# Antibody replacements against a helix-turn-helix DNA binding domain protein

The target is a helix-turn-helix DNA binding domain protein: MNDQDKQILALAGEQFKYSAAREAKARELFGLSGVRFWQEVNRILDTPAAHAHDPHTVTRLKRQRVQRHRPRVTSRML

The starting antibody Fv, numbered sequentially along each chain: VH: EVQLVESGAEVKKPGSSVKVSCKASGDSFSDTVYSWVRQAPGQGLEWMGGIIPVDDDANYAQKFQGRVTITADESTSTAYMELSSLRSEDTAVYYCARPDIGDGDFFYYGFELDVWGQGTTVTVSS VL: QSALTQPASVSGSLGQSVTISCTGSSSFDIEYKPVSWYQQHPGKAPNLMIYDDARQFGVSNRFSGSKSGNTASLTISGLQAEDEADYYCSSYKTSDIMVFGGGTKLTVL

Computed backbone of the complex, before any changes:
Amino acid sequence: MNDQDKQILALAGEQFKYSAAREAKARELFGLSGVRFWQEVNRILDTPAAHAHDPHTVTRLKRQRVQRHRPRVTSRML
Amino acid sequence: EVQLVESGAEVKKPGSSVKVSCKASGDSFSDTVYSWVRQAPGQGLEWMGGIIPVDDDANYAQKFQGRVTITADESTSTAYMELSSLRSEDTAVYYCARPDIGDGDFFYYGFELDVWGQGTTVTVSS
Amino acid sequence: QSALTQPASVSGSLGQSVTISCTGSSSFDIEYKPVSWYQQHPGKAPNLMIYDDARQFGVSNRFSGSKSGNTASLTISGLQAEDEADYYCSSYKTSDIMVFGGGTKLTVL
Repeated sequence: MNDQDKQILALAGEQFKYSAAREAKARELFGLSGVRFWQEVNRILDTPAAHAHDPHTVTRLKRQRVQRHRPRVTSRML
Repeated sequence: EVQLVESGAEVKKPGSSVKVSCKASGDSFSDTVYSWVRQAPGQGLEWMGGIIPVDDDANYAQKFQGRVTITADESTSTAYMELSSLRSEDTAVYYCARPDIGDGDFFYYGFELDVWGQGTTVTVSS
Repeated sequence: QSALTQPASVSGSLGQSVTISCTGSSSFDIEYKPVSWYQQHPGKAPNLMIYDDARQFGVSNRFSGSKSGNTASLTISGLQAEDEADYYCSSYKTSDIMVFGGGTKLTVL
């Protein structure tokens, strides 16, 4: 993991009341849009190096990812 | 609910270009990834490229690099795919597709294609 | 074209189980990447069924995804006539580049 990857992971692990605040900070710190920020977080979470660096944050974020509500795709049922 | 509506079918001559539109409704347009996927008759799905409208950030599969241009117009909530130097093997159905992302923090790669347009048939023949 | 290899076809009888494989290449390893599965009936757009190992809302528990090494598998148990369709796997080559498998036609006998 490079230093930027560590900072991205740390920002993902911080508590924010509003998701827009974390995404605004990602733009300020990394020049990443919300979409790109979460893409980078996912890339980092799926590496052994990230777990070795911060196992508590990686474990918690992976658990949150699994619990994440996916939007219903009702058109496929019709 | 998010919907994607594509432009109508096209018949084109070899060597020309086609531009297919994909109008989104029912959710924010700019904060996601729009992908273009084609399917030739009797063939499989091919990812051509995609765009993140908020970043004006388009990326293309190597096979289509140099012939495809993907753009987005935030003011009309419309994504576009233009394929140039058309050949008969470009005859296919062209789909636009995107994730359907709920509220709150999102963990996604941007290629979980939950929502699909109806498809645009492009026929390339002399 | 595909960096993800699927069998061209599989078949099974009503009520049986089938497994559709999706194998990465030496240049496209899927072991630590999510693999998604799409179902496509004739004349219809594809429909996302499985994201990694999670079924999408409304998808029957007869559908399950798994992965071992560089091979992902879609298993369909209790085959029904409506399961007859084309099935595609997908994954990321990079955070910018998506790839589909070549597709598998499932025939229900």

All structures and binding effects here are computed rather than measured, and may be mistaken.

## Trial 1: VL F57L

Q: Is predicted complex formation favoured or disfavoured by VL F57L?

A: Neither; it is about the same. In CDR-L2, phenylalanine grazes target R76, whereas leucine rests on target P71. The pose shifts and CDR-H3 contacts rearrange without net benefit. The starting design remains the parent.

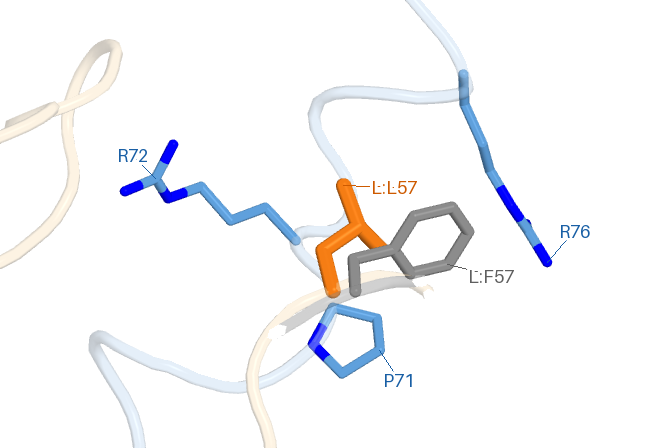
VL F57L near target P71, R72 and R76, with the old side chain gray, the new one orange and target residues blue. Dashes in these pictures mark polar contacts in a single prediction; only those that persist from model to model count as bonds in the text.

## Trial 2: VL Y92R and S95A

Q: Do VL Y92R and S95A make this a weaker predicted binder?

A: Not weaker; stronger, in fact. In CDR-L3, Y92 has no stable contact, but arginine forms a salt bridge with target D46 and a hydrogen bond to the target N42 backbone, despite the like charge of target R65 nearby. Alanine replaces a loosely engaged serine and nestles against target Q39 and R43 as the pose shifts. Either replacement could contribute, and both enter the new parent.

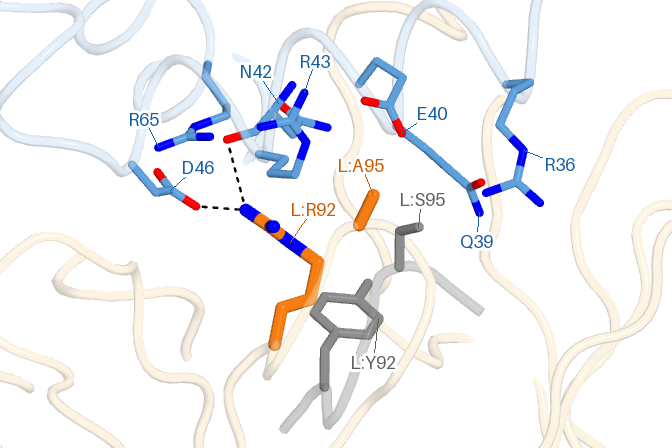
VL Y92R and S95A with target Q39, N42, R43, D46 and R65.

## Trial 3: VH V33I and VL A54I

Q: Do VH V33I and VL A54I bring stronger predicted binding than the parent's?

A: No, predicted binding weakens. VH position 33 stays marginal, while VL position 54 in CDR-L2 trades target H69 and R70 for V66. Isoleucine may be too bulky beside that target loop, though its effect is not isolated. The parent stays.

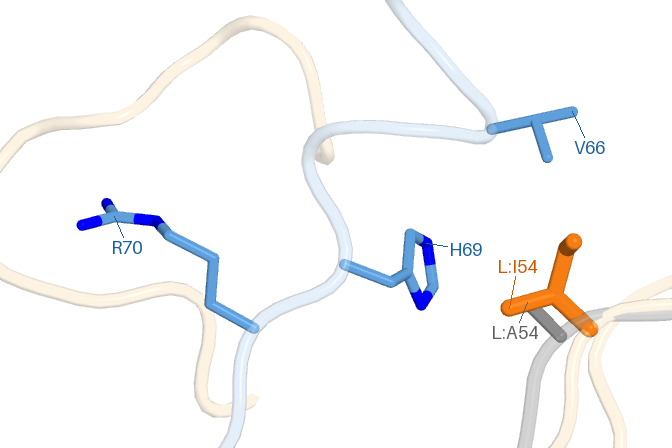
VL A54I with target V66, H69 and R70.

## Trial 4: VH F107I and VL Y32D

Q: What should VH F107I and VL Y32D do to target engagement?

A: Probably weaken it. VH position 107 keeps touching target W38, but in CDR-L1, aspartate only skims target D46 and P48, where tyrosine sat snugly. Losing the ring and putting an acid beside an acid plausibly hurt. Neither is kept.

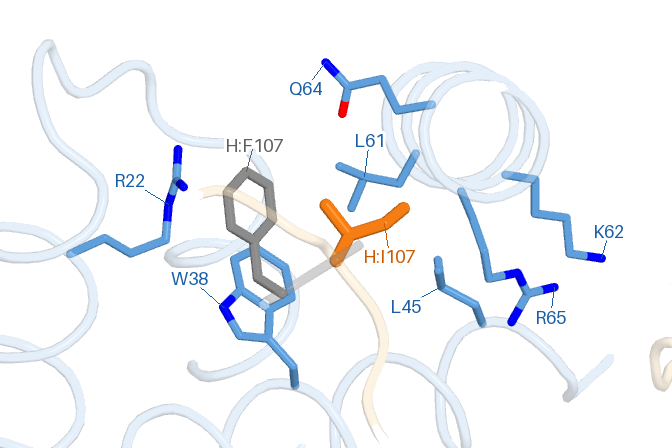
VH F107I among target W38, L45, L61 and R65.

## Trial 5: VH E112R

Q: Does VH E112R favour or disfavour the modelled complex?

A: It disfavours it. This CDR-H3 position goes from brushing target H69 to brushing target R65. The pose shifts, and VL Y51 loses its hydrogen bond to R65, which new contacts elsewhere apparently fail to repay. The parent stands.

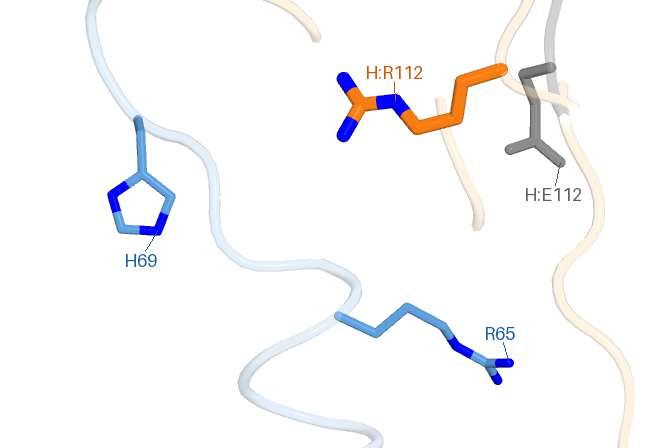
VH E112R beside target R65 and H69.

## Trial 6: VH D31Y and VL P34K

Q: Would VH D31Y with VL P34K be expected to weaken binding?

A: Yes, greatly, and the variant cannot be placed reliably on the target. In the parent, VH D31 grazes target V35 and VL P34 leans on target R65. Lysine might repel that arginine or reshape CDR-L1, but no dependable structure confirms this. Both are dropped.

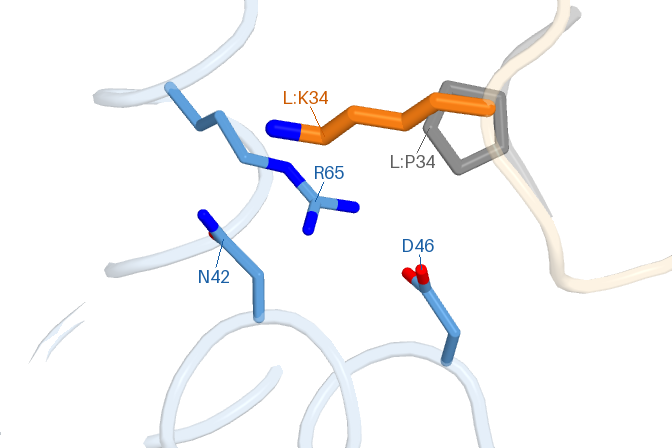
VL P34K, laid onto the parent's pose, near target N42, D46 and R65.

## Trial 7: VH E112L with VL A54Y, A95L and D96L

Q: Does VH E112L with VL A54Y, A95L and D96L strengthen predicted binding?

A: No, it weakens. In a shifted pose, VH L112 meets target R68 and VL Y54 moves to target V66 and Q67. However, VL L95 gives up target R43, and VL L96 forfeits the salt bridge to target R36. Leucines may suit this polar helix face poorly. The parent is retained.

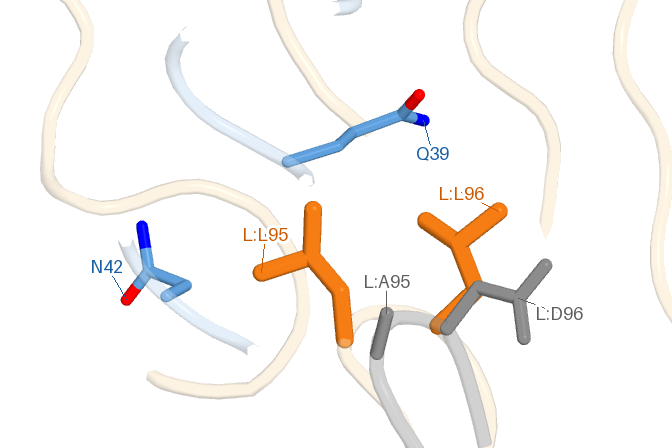
VL A95L and D96L near target Q39 and N42, with the parent laid onto the new pose.

## Trial 8: VH F106A and VL D96Y

Q: What consequence do you predict from VH F106A and VL D96Y?

A: Probably no change in engagement. Alanine lets go of target W38. Tyrosine loses the salt bridge to target R36, but lies along target R36, Q39 and E40 and hydrogen-bonds to E40. Gains and losses may cancel, and the parent stays.

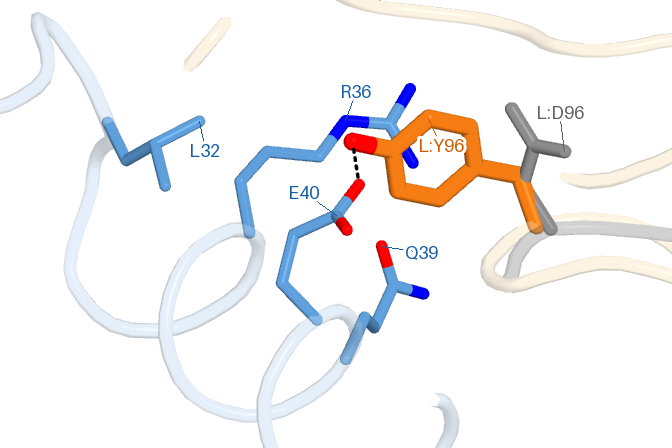
VL D96Y with target R36, Q39 and E40.

## Trial 9: VH D57K and Y108L

Q: Is predicted complex formation favoured or disfavoured by VH D57K and Y108L?

A: Disfavoured. In CDR-H2, lysine puts a positive charge against target R36, whose salt bridge passes from VH D57 to VH D55. Leucine loses tyrosine's contact with target R68, and VL R92 releases target N42. Either replacement could be responsible; neither is kept.

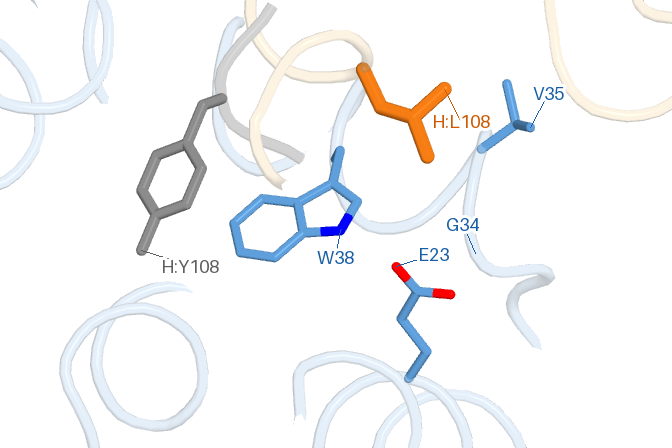
VH Y108L near target V35 and W38, with the parent laid onto the new pose.

## Trial 10: VH T32N and F106G with VL A54V and F57S

Q: Do VH T32N and F106G with VL A54V and F57S give a weaker predicted binder?

A: No, a stronger one. VH position 32 still skims target V35, glycine mostly withdraws from target W38, valine keeps target R70 but not H69, and serine stays peripheral. These contacts do not explain the gain. All four enter the new parent.

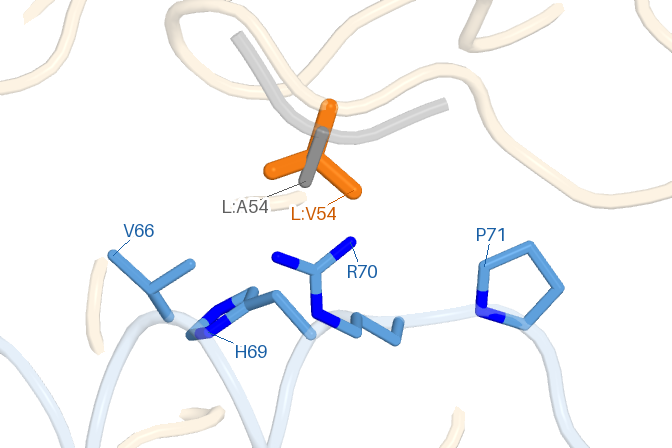
VL A54V with target V66, H69, R70 and P71.

## Trial 11: VH I101V and G106F with VL V54A and Q56L

Q: Do VH I101V and G106F with VL V54A and Q56L improve on the parent's modelled binding?

A: No, it weakens. VH position 101 remains unengaged, phenylalanine reaches target R68 and leucine reaches target P71, while alanine loses target R70. Undoing part of the previous trial may outweigh the added contacts. The parent stands.

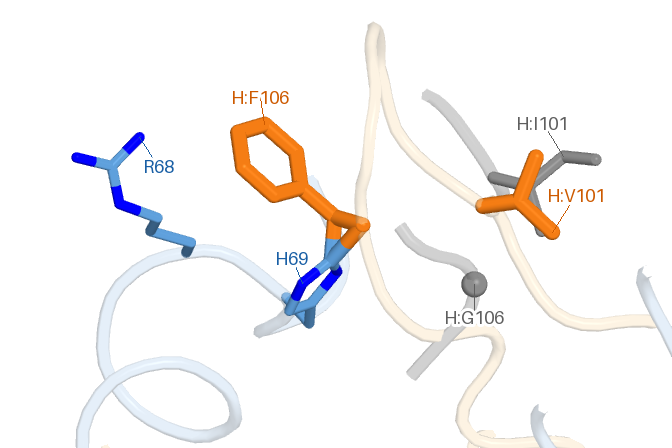
VH G106F and I101V near target R68 and H69, with the parent laid onto the new pose.

## Trial 12: VL R92N and A95Q

Q: How should VL R92N and A95Q affect target engagement?

A: Probably much weaker engagement results. Glutamine keeps target Q39 and R43 and adds a hydrogen bond to target E40. The short, neutral asparagine loses arginine's links to target N42 and D46, making it the likelier cause. Both are discarded.

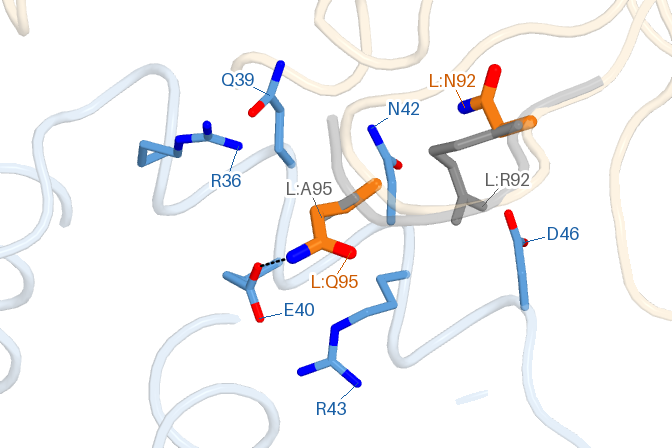
VL A95Q and R92N with target Q39, E40, N42, R43 and D46.

## Trial 13: VH G106F and F111W with VL T94S and A95S

Q: Do VH G106F and F111W with VL T94S and A95S favour or disfavour the computed complex?

A: They strongly disfavour it. Phenylalanine touches target E23 and W38, and VL S95 exchanges target Q39 for a hydrogen bond to target E40. VH W111 and VL S94 make no lasting contact. The contacts leave so large a drop unexplained, and the parent remains.

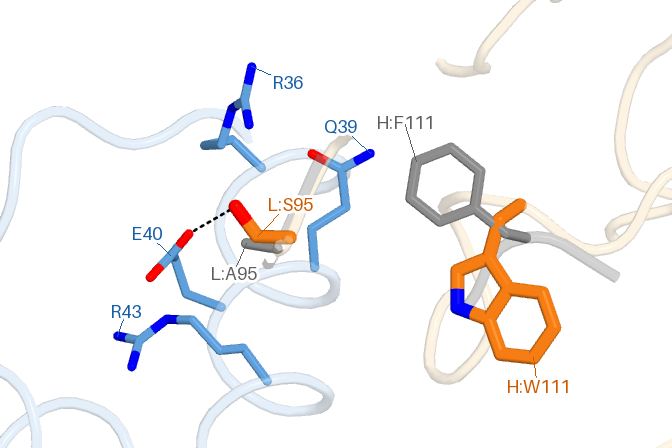
VL A95S and VH F111W with target R36, Q39, E40 and R43.

## Trial 14: VH E112R

Q: On the present parent, does VH E112R make a weaker predicted binder?

A: Not weaker; stronger, in fact. Glutamate's hydrogen bond to target H69 gives way to one from arginine to the target R65 backbone. The pose shifts, adding backbone hydrogen bonds between VH D100 and target H69, and between VH Y109 and target Q39. The same replacement hurts in trial 5, so the trial 10 changes presumably permit this arrangement. This variant becomes the parent.

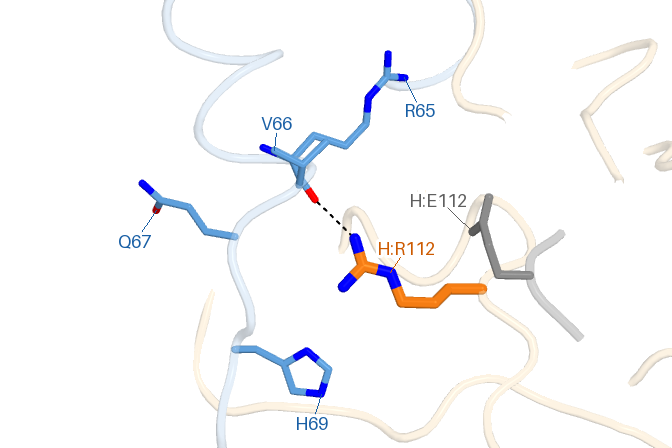
VH E112R with target R65, V66, Q67 and H69.

## Trial 15: VH D55Q and G102N

Q: Do VH D55Q and G102N bring stronger predicted binding than the parent's?

A: No, it weakens sharply. Glutamine preserves the hydrogen bond to target S33 and touches target R36, but removes a negative charge. Asparagine finds no partner where glycine grazed target H69. The backbone hydrogen bonds of VH D100 and Y109 vanish, perhaps because CDR-H3 needs glycine's flexibility. Neither is kept.

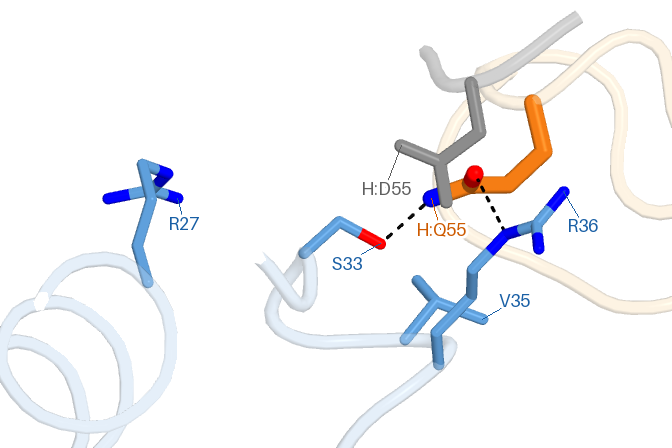
VH D55Q with target S33, V35 and R36.

## What this target wants

The best design comes from trial 14 and is predicted to bind far better than the start. It carries VH T32N, F106G and E112R with VL A54V, F57S, Y92R and S95A.

Its sequence: VH: EVQLVESGAEVKKPGSSVKVSCKASGDSFSDNVYSWVRQAPGQGLEWMGGIIPVDDDANYAQKFQGRVTITADESTSTAYMELSSLRSEDTAVYYCARPDIGDGDGFYYGFRLDVWGQGTTVTVSS VL: QSALTQPASVSGSLGQSVTISCTGSSSFDIEYKPVSWYQQHPGKAPNLMIYDDVRQSGVSNRFSGSKSGNTASLTISGLQAEDEADYYCSSRKTADIMVFGGGTKLTVL

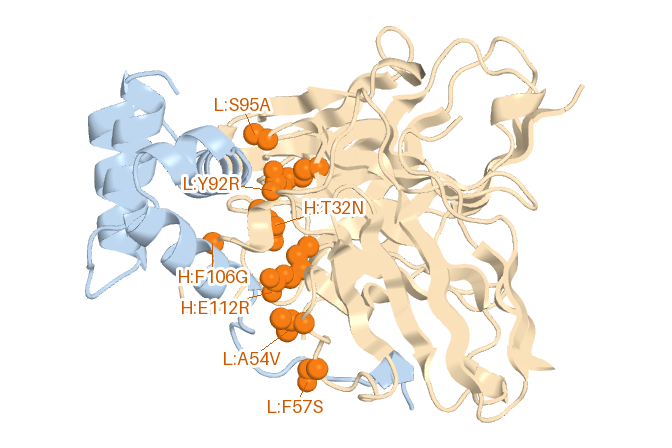
The final complex, with the target pale blue, the binder pale orange and side chains differing from the start as orange spheres.

The predictions favour complementary charges: arginine at VL 92 for target D46, and aspartates at VL 96, VH 103 and VH 105 for target R36, R70 and R22, respectively. Those VH aspartates are untested, and tyrosine is tolerated at VL 96 alongside VH F106A.

They also favour rings against the helices, with VH F107 and Y109 around target W38, VL Y32 on target D46 and P48, and VL P34 on target R65. Modest side chains at VH 106, VL 54 and VL 95 belong to the best combination, though none is tested alone. Arginine at VH 112 helps only in a suitable background.

The weaker predictions, mostly from combined replacements, suggest avoiding an acid at VL 32, lysine at VL 34 or VH 57, paired leucines at VL 95 and 96, the loss of VL R92, and the joint loss of VH D55 and G102.